Designing a minibinder for a DUF6293 family protein from Halobacteria

Target sequence: MERMAVPDRVHVMPVGYENDRLVLPAIELGADRVVLLEPDAGDAGEYAETVRDRLTEAEIAHETVPCDVFDLYESIGTIAELVTAFDEADEEVFVNVASGSKVTAIAGAIACMATDATAYYVRAERYGEDADSVSEGVEAIYELPAYPIERPTREHVAVLAHVAEHEPVTKKRLIAFAEDETLPFIADYEGAGEKGKYRLLERHVVDPLSERGYVAVEDVGRTKRLSVTDSGRNTLRAFSYVLDGD

Starting binder sequence: SEAEIILFEFKERLKKADNPSEAWEMIQEILPVIDEMKSDGDDDEDEELIDEYQDLLFEVLMKLFEVNQ

Predicted starting complex, target first:
């Protein structure tokens, strides 16, 4: 192969009360496109307009995506969904965790650890009272090395979504759902009898989700029923994007 | 409060954290505490404590970057 395509470099940047820590890294790191994360309603509009103008002047394509920058799990989900979409388009994704809010910084780092995107932090030359905004200039850019984290599998997210919609649910209904959706944990085990299906459900779904604190099991008479915990709902909000790949 | 005692213990633990695995574990432990406080109410004291926890999360994140350099 004598010719190789170089992937477009896409930067995801939450907007806050500053310009230099967004625009200067975009230029320095050779961004082909910038996705700005902006709240639906916010008082940072003046800063966002300035960032957009400076990106245009630098001939860097850009677009805006609304994001509730104060909701951690929604921010994780928004960023992870963007990263997944760009990765599927064979684009290299970078996430700025210095700009925006402390919530979006945390969310961006988590999303990058759960995907193939690269997180980076930007140290400004001046901060606070020594600057006209929260920061001015760029002193250094630091890449966060990849660090593996456990994220829920697609089939676990599918089960969580089903429990959240129908809770409290019986294990029998979960088995029926898994068979209807041909989920791997049960579809890959041809010929399992009724007791075998319950063991597969316990081993591959209920035990892991319960150990991570995503589901609760209650005894109602002689029947056990599953419901989603607050942690499970937050996990679903952050990782439901994995279901959209169908 | 219990959340204030837990916050102090996390701050002390952060001083000892020397590797990415420890920092990541702290993030996973802090998040449920924040979630619980948010679901319990709209008390002004809870909002200030939530903000302190978010500051702690940010400090943990910054330590993760420093450890990995």
């Amino acid at each position: 192969m004598e010719r190789m395509a170089v992937p477009d470099r896409v930067h995801v940047m939450p907007v806050g009360y500053e310009n230099d820590r967004l625009v200067l890294p975009a230029i320095e790191l050779g961004a082909d496109r910038v996705v700005l994360l902006e709240p639906d309603a916010g008082d940072a509009g003046e800063y966002a307009e300035t960032v957009r103008d400076r990106l245009t002047e630098a001939e860097i394509a850009h677009e805006t995506v609304p994001c509730d920058v104060f909701d951690l799990y929604e921010s994780i989900g928004t960023i992870a969904e963007l990263v997944t979409a760009f990765d599927e388009a064979d684009e290299e994704v970078f996430v700025n965790v210095a700009s925006g809010s402390k919530v979006t910084a945390i969310a961006g780092a988590i999303a990058c650890m759960a995907t193939d995107a690269t997180a980076y932090y930007v140290r400004a030359e001046r901060y606070g009272e020594d600057a006209d905004s929260v920061s001015e200039g760029v002193e250094a850019i630091y890449e966060l090395p990849a660090y593996p984290i456990e994220r829920p599998t697609r089939e676990h997210v599918a089960v969580l979504a089903h429990v959240a919609e129908h809770e409290p649910v019986t294990k029998k209904r979960l088995i029926a759902f898994a068979e209807d959706e041909t989920l791997p944990f049960i579809a890959d085990y041809e010929g399992a009898g009724e007791k075998g299906k319950y063991r597969l459900l316990e081993r591959h779904v209920v035990d892991p989700l319960s150990e991570r604190g995503y589901v609760a099991v209650e005894d109602v008479g002689r029947t056990k029923r599953l419901s989603v915990t607050d942690s499970g709902r937050n996990t679903l909000r952050a990782f439901s994007y994995v279901l959209d790949g169908d | 409060s219990e959340a204030e005692i837990i916050l102090f213990e996390f701050k002390e633990r952060l001083k000892k954290a020397d590797n990415p695995s420890e920092a990541w574990e702290m993030i996973q432990e802090i998040l449920p505490v924040i979630d619980e406080m948010k679901s319990d109410g709209d008390d002004d004291e809870d909002e200030e404590l939530i903000d302190e926890y978010q500051d702690l999360l940010f400090e943990v994140l910054m330590k993760l970057f420093e450890v990995n350099q």

All structures and binding outcomes here come from computed models of the binder with its target, not from measurements.

The starting binder is the first reference. Its F65, on helix 3, rests against target V97, Y121, E143 and L144. What does F65→V do?

Result: Computed binding is about level, and the reference stays. The binder shifts, with V65 touching target Y121, Y142 and L144. Binder W24 gains target A109 but leaves I149, and binder L31 leaves target L72. The repositioning may offset the missing ring.

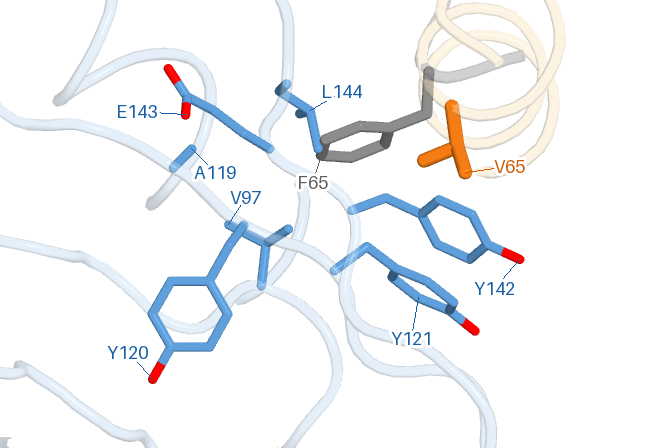
F65→V beside target V97, Y121, Y142 and L144, with the old side chain gray, the new one orange and target residues blue. Dashes in these pictures mark polar contacts in a single prediction; the description keeps to bonds found in a majority of the models.

How does F65→M fare, putting a flexible chain in place of the binder ring that meets target V97, Y121, E143 and L144?

Result: This candidate comes out behind in the prediction and is dropped. The model cannot place it reliably on the target, so there are no contacts to explain why methionine fares worse than valine.

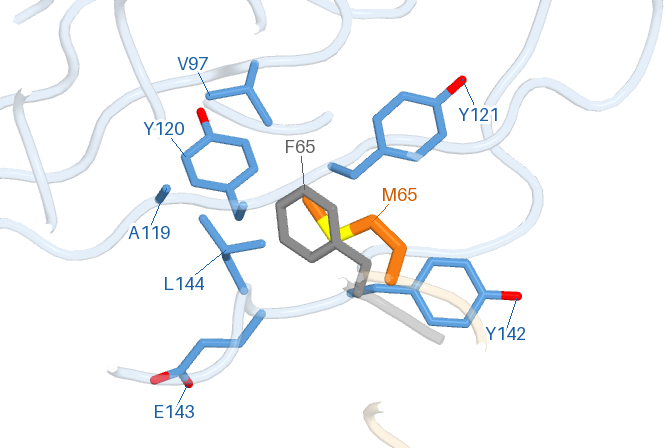
F65→M with target V97, Y121, Y142 and L144.

Binder Q54, on helix 3, lies against target K102. What happens with Q54→W?

Result: Computed binding goes up sharply, and this candidate becomes the reference. W54 reaches target L72, V103 and I106. Its broad ring probably buries a hydrophobic patch that polar glutamine left uncovered, outweighing the loss of the salt bridge between binder D51 and target K102.

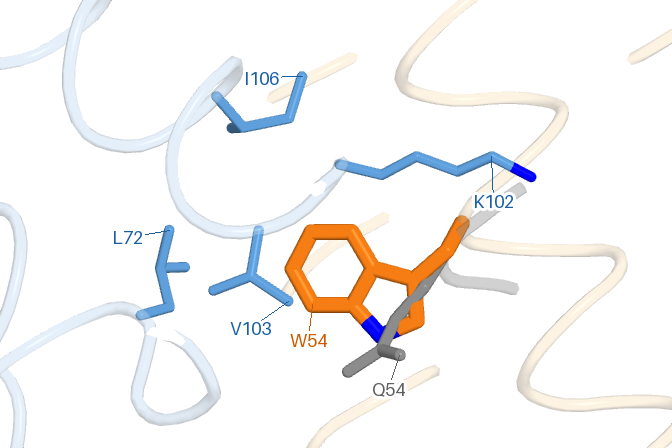
Q54→W among target L72, K102, V103 and I106.

Near the end of helix 3, binder N68 touches target P145. What is the effect of N68→V?

Result: Predicted binding goes down, so N68 stays. V68 has no lasting contact with the target. Valine branches close to the backbone and may lack the reach to meet the proline.

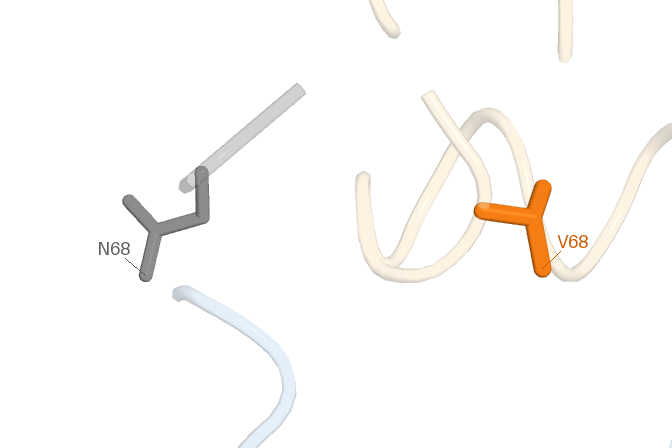
N68→V, with the old binder overlaid on the new pose and no target residue near enough to draw.

Binder M62, also on helix 3, leans on target Y121. How does M62→I compare?

Result: The candidate falls behind the reference in the prediction and is set aside. I62 still meets Y121, but binder L61 loses target A109. A slender, flexible methionine may fit beside the tyrosine without disturbing its neighbours as a branched side chain does.

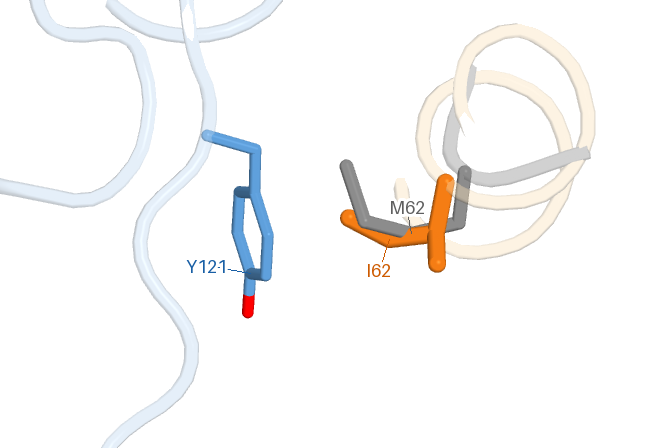
M62→I next to target Y121.

In the current reference, binder F65 touches target V97, A119, Y120, Y121, Y142, E143 and L144. What follows from F65→P?

Result: Computed binding drops steeply, and F65 is kept. P65 retains only target Y142 and L144. Binder L61 picks up target V97, while binder Q69 leaves target Y142. Smaller size alone is an unlikely explanation, since valine was tolerated in the starting binder. Proline lacks the backbone NH needed for helical hydrogen bonding and may distort the end of helix 3.

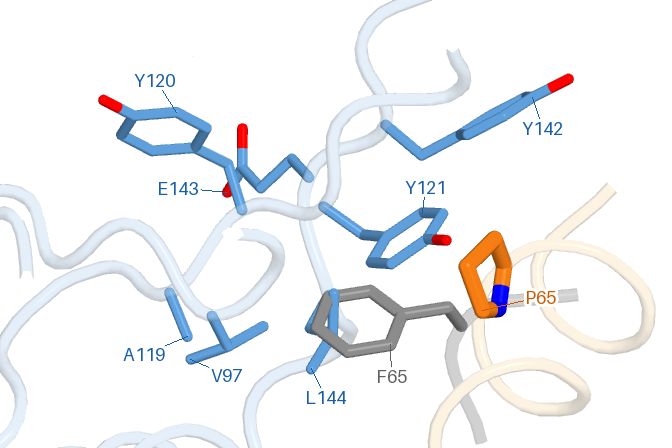
F65→P with target V97, A119, Y120, Y121, Y142, E143 and L144.

On helix 2, binder D35 lies against target Y73 and hydrogen-bonds to it. What comes of D35→N, which keeps the shape and removes the charge?

Result: The prediction puts this candidate far behind, so D35 remains. N35 keeps a hydrogen bond to Y73 but no longer nestles against it. A charged carboxylate is generally a stronger acceptor for a tyrosine hydroxyl than an amide is, which may account for part of the large loss.

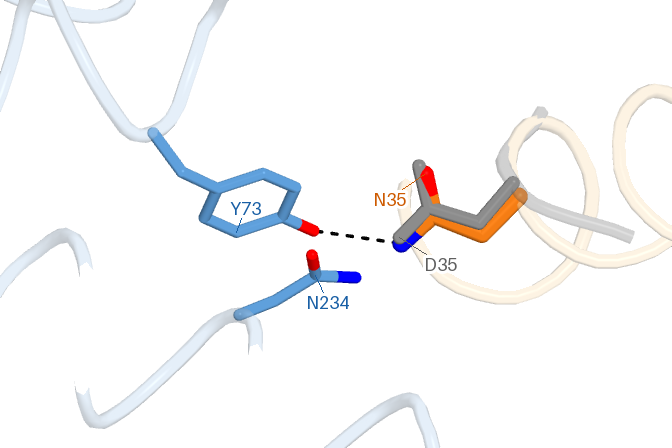
D35→N near target Y73 and N234.

Binder M62 has target Y121 as its partner. What does an aromatic substitution, M62→Y, do there?

Result: Computed binding goes down by a wide margin, and the reference is unchanged. Y62 keeps Y121 and adds a hydrogen bond to target R123, so the contacts alone do not explain the fall. Taken with the isoleucine candidate, this suggests a site that needs methionine's adaptable shape.

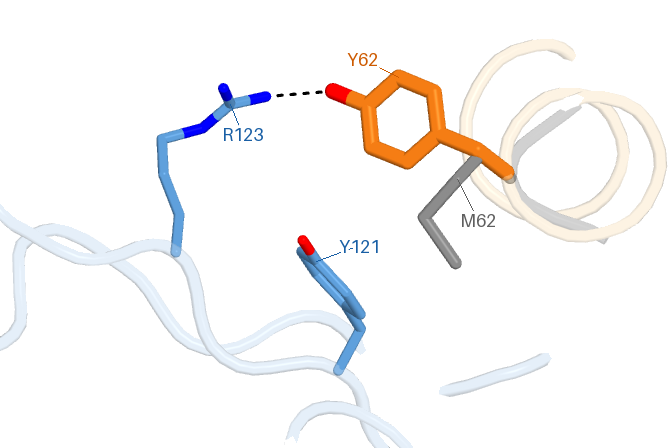
M62→Y beside target Y121 and R123.

Binder I27, on helix 2, only grazes target I110. How does I27→Y turn out?

Result: It comes out well behind in the prediction and is not kept. Y27 presses on target I106 and I110 and hydrogen-bonds to the backbone of I106. At the binder's far end, V67 gains target Y142, but N68 loses target P145 and Q69 loses Y142. The bulky ring may act as a wedge that unsettles the fit elsewhere.

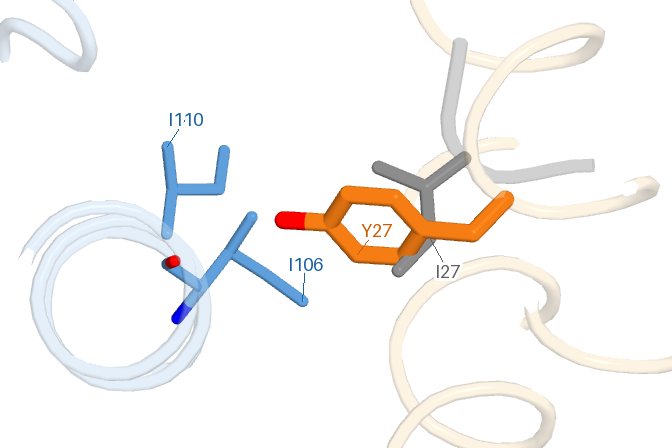
I27→Y with target I106 and I110.

Its neighbour in the binder, Q28, makes no consistent contact with the target. What happens with Q28→F?

Result: This candidate comes out ahead in the prediction and takes over as the reference. F28 settles on target I110 and I149, while target A109 trades contact with binder L61 for contact with binder W24. The ring probably extends the hydrophobic interface over isoleucines that glutamine did not engage.

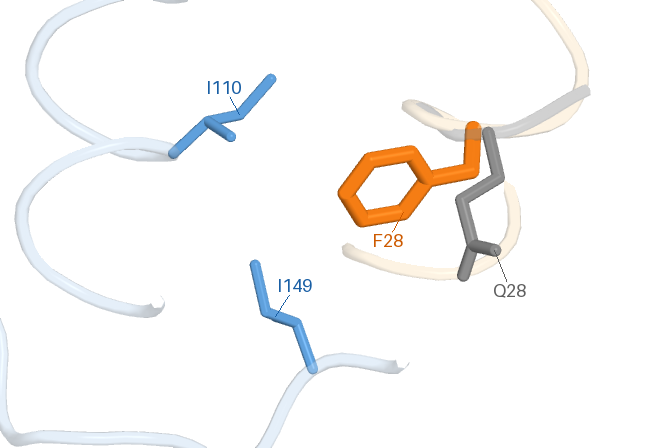
Q28→F near target I110 and I149.

Further along helix 2, binder L31 meets target L72. What does swapping it for its isomer, L31→I, do?

Result: Computed binding goes up, and I31 joins W54 and F28 in the new reference. The partner is still L72, so the contacts do not reveal the cause. Isoleucine's different branching may simply give a closer fit.

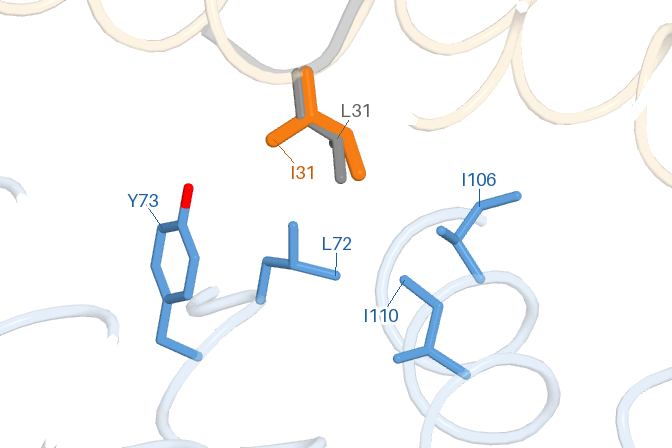
L31→I with target L72, Y73, I106 and I110.

Binder W24, on helix 2, spans target A109, I110, M113, Y147 and I149. How does W24→Y fare?

Result: Predicted binding goes down, and W24 stays. Y24 holds M113 and Y147 and hydrogen-bonds to the backbone of target P145, but gives up A109, I110 and I149. Binder F28 gains target M113, while binder P20 and S21 both lose Y147. The new polar bond apparently cannot replace tryptophan's wide hydrophobic coverage.

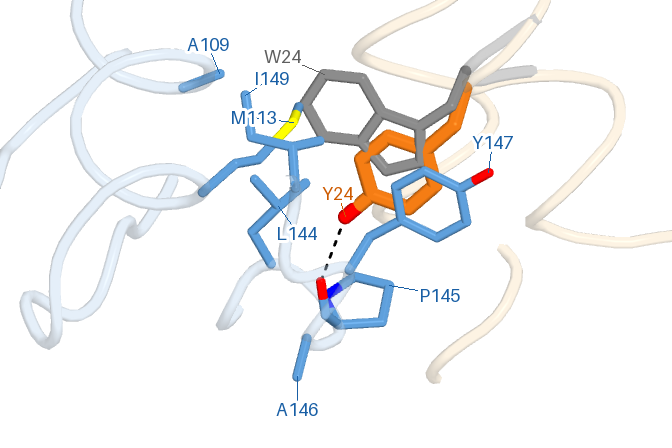
W24→Y among target A109, M113, P145, Y147 and I149.

Binder S21, near the start of helix 2, hydrogen-bonds to target Y147. What is the effect of S21→K?

Result: The prediction is essentially unchanged, so the reference keeps S21. K21 loses the hydrogen bond and just brushes Y147. That bond probably contributes little, as is common where water can supply a substitute partner.

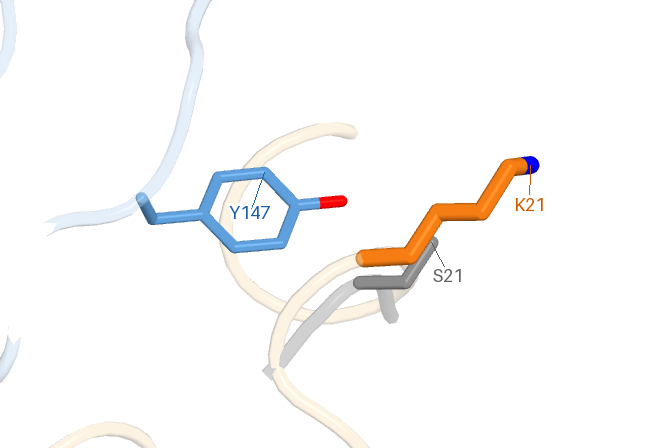
S21→K beside target Y147.

Binder F8, on helix 1, has no regular partner on the target. What follows from F8→E?

Result: Computed binding holds about steady, and the substitution is not carried forward. E8 also stays clear of the target, which likely explains why so large a change in chemistry makes so little difference.

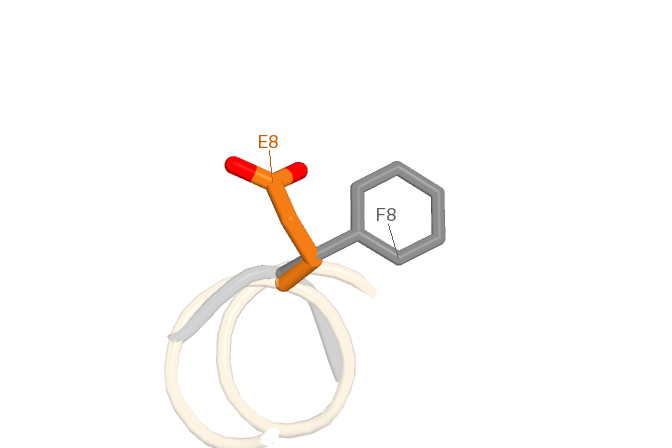
F8→E, with no target residue close enough to show.

Binder P20 sits against target Y147 at the start of helix 2. How does P20→T compare?

Result: The candidate and the reference are roughly tied in the prediction, and P20 remains. T20 touches the same tyrosine, suggesting that this contact does not depend on proline's ring.

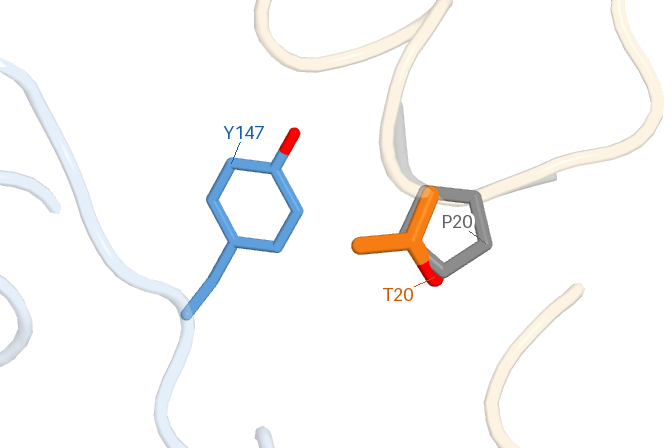
P20→T next to target Y147.

Binder F28 covers target I110 and I149. What happens with F28→I, a smaller hydrophobic side chain?

Result: This candidate comes out behind in the prediction, so F28 is retained. Like the original glutamine, I28 forms no stable contact with the target. Hydrophobicity alone seems insufficient here without the length and flat face of the ring.

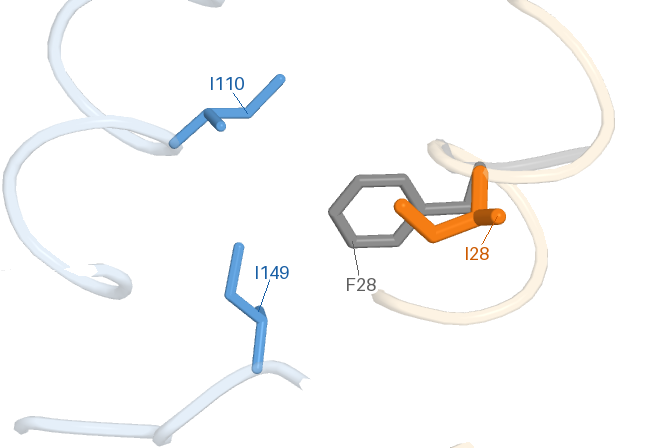
F28→I with target I110 and I149.

On helix 3, binder F58 contacts target K102, A105 and Y121. What does F58→M do?

Result: Computed binding is much the same, and the reference stands. M58 keeps K102 and A105 and exchanges Y121 for target I106. Either nonpolar side chain appears able to fill this space.

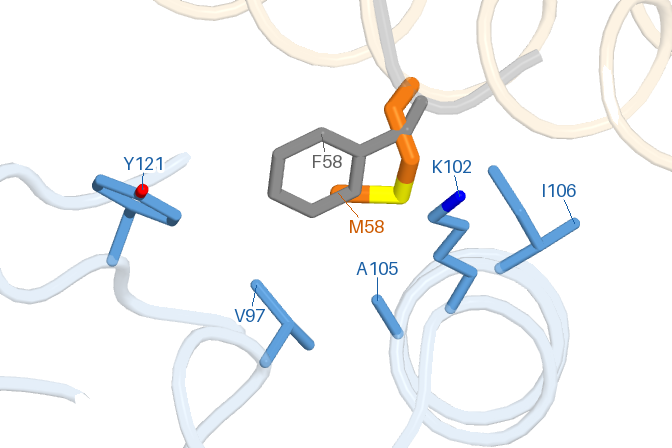
F58→M among target K102, A105, I106 and Y121.

The best design overall carries Q54→W, Q28→F and L31→I. It comes out far ahead of the starting binder in the prediction, and its interface is modelled with confidence.

Final binder sequence: SEAEIILFEFKERLKKADNPSEAWEMIFEIIPVIDEMKSDGDDDEDEELIDEYWDLLFEVLMKLFEVNQ

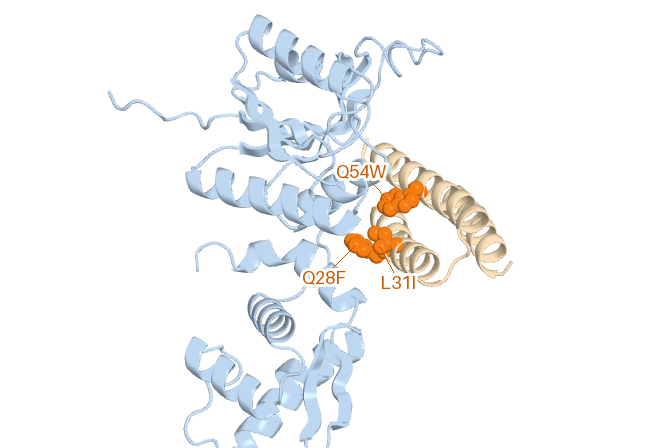
The whole final complex, with the target pale blue, the binder pale orange and the side chains that differ from the start as orange spheres.

For this target, the predictions favor broad hydrophobic coverage from binder helices 2 and 3. Large aromatic side chains suit binder position 54, where tryptophan covers target L72, K102, V103 and I106; position 24, where tryptophan spans target A109, I110, M113, Y147 and I149; and position 28, where phenylalanine reaches target I110 and I149. They also favor binder I31 against target L72, a charged D35 at target Y73, a flexible M62 beside target Y121, and N68 over valine at target P145.

Binder F65 covers target V97 and the strands around Y121 and Y142, although valine did about as well in the starting binder with a shifted pose. Binder position 58 accepts phenylalanine or methionine, and positions 8, 20 and 21 tolerate the substitutions tried. Binder D55 forms a salt bridge with target K102, and binder L57, L61 and L64 add nonpolar contacts, but none of these was varied.

The predictions argue against proline or methionine at binder position 65, asparagine at 35, isoleucine or tyrosine at 62, tyrosine at 27, and smaller side chains at 24 and 28. Every tyrosine introduced made a new hydrogen bond and still lowered computed binding, so the models appear to favor a well-fitting shape over an extra polar contact.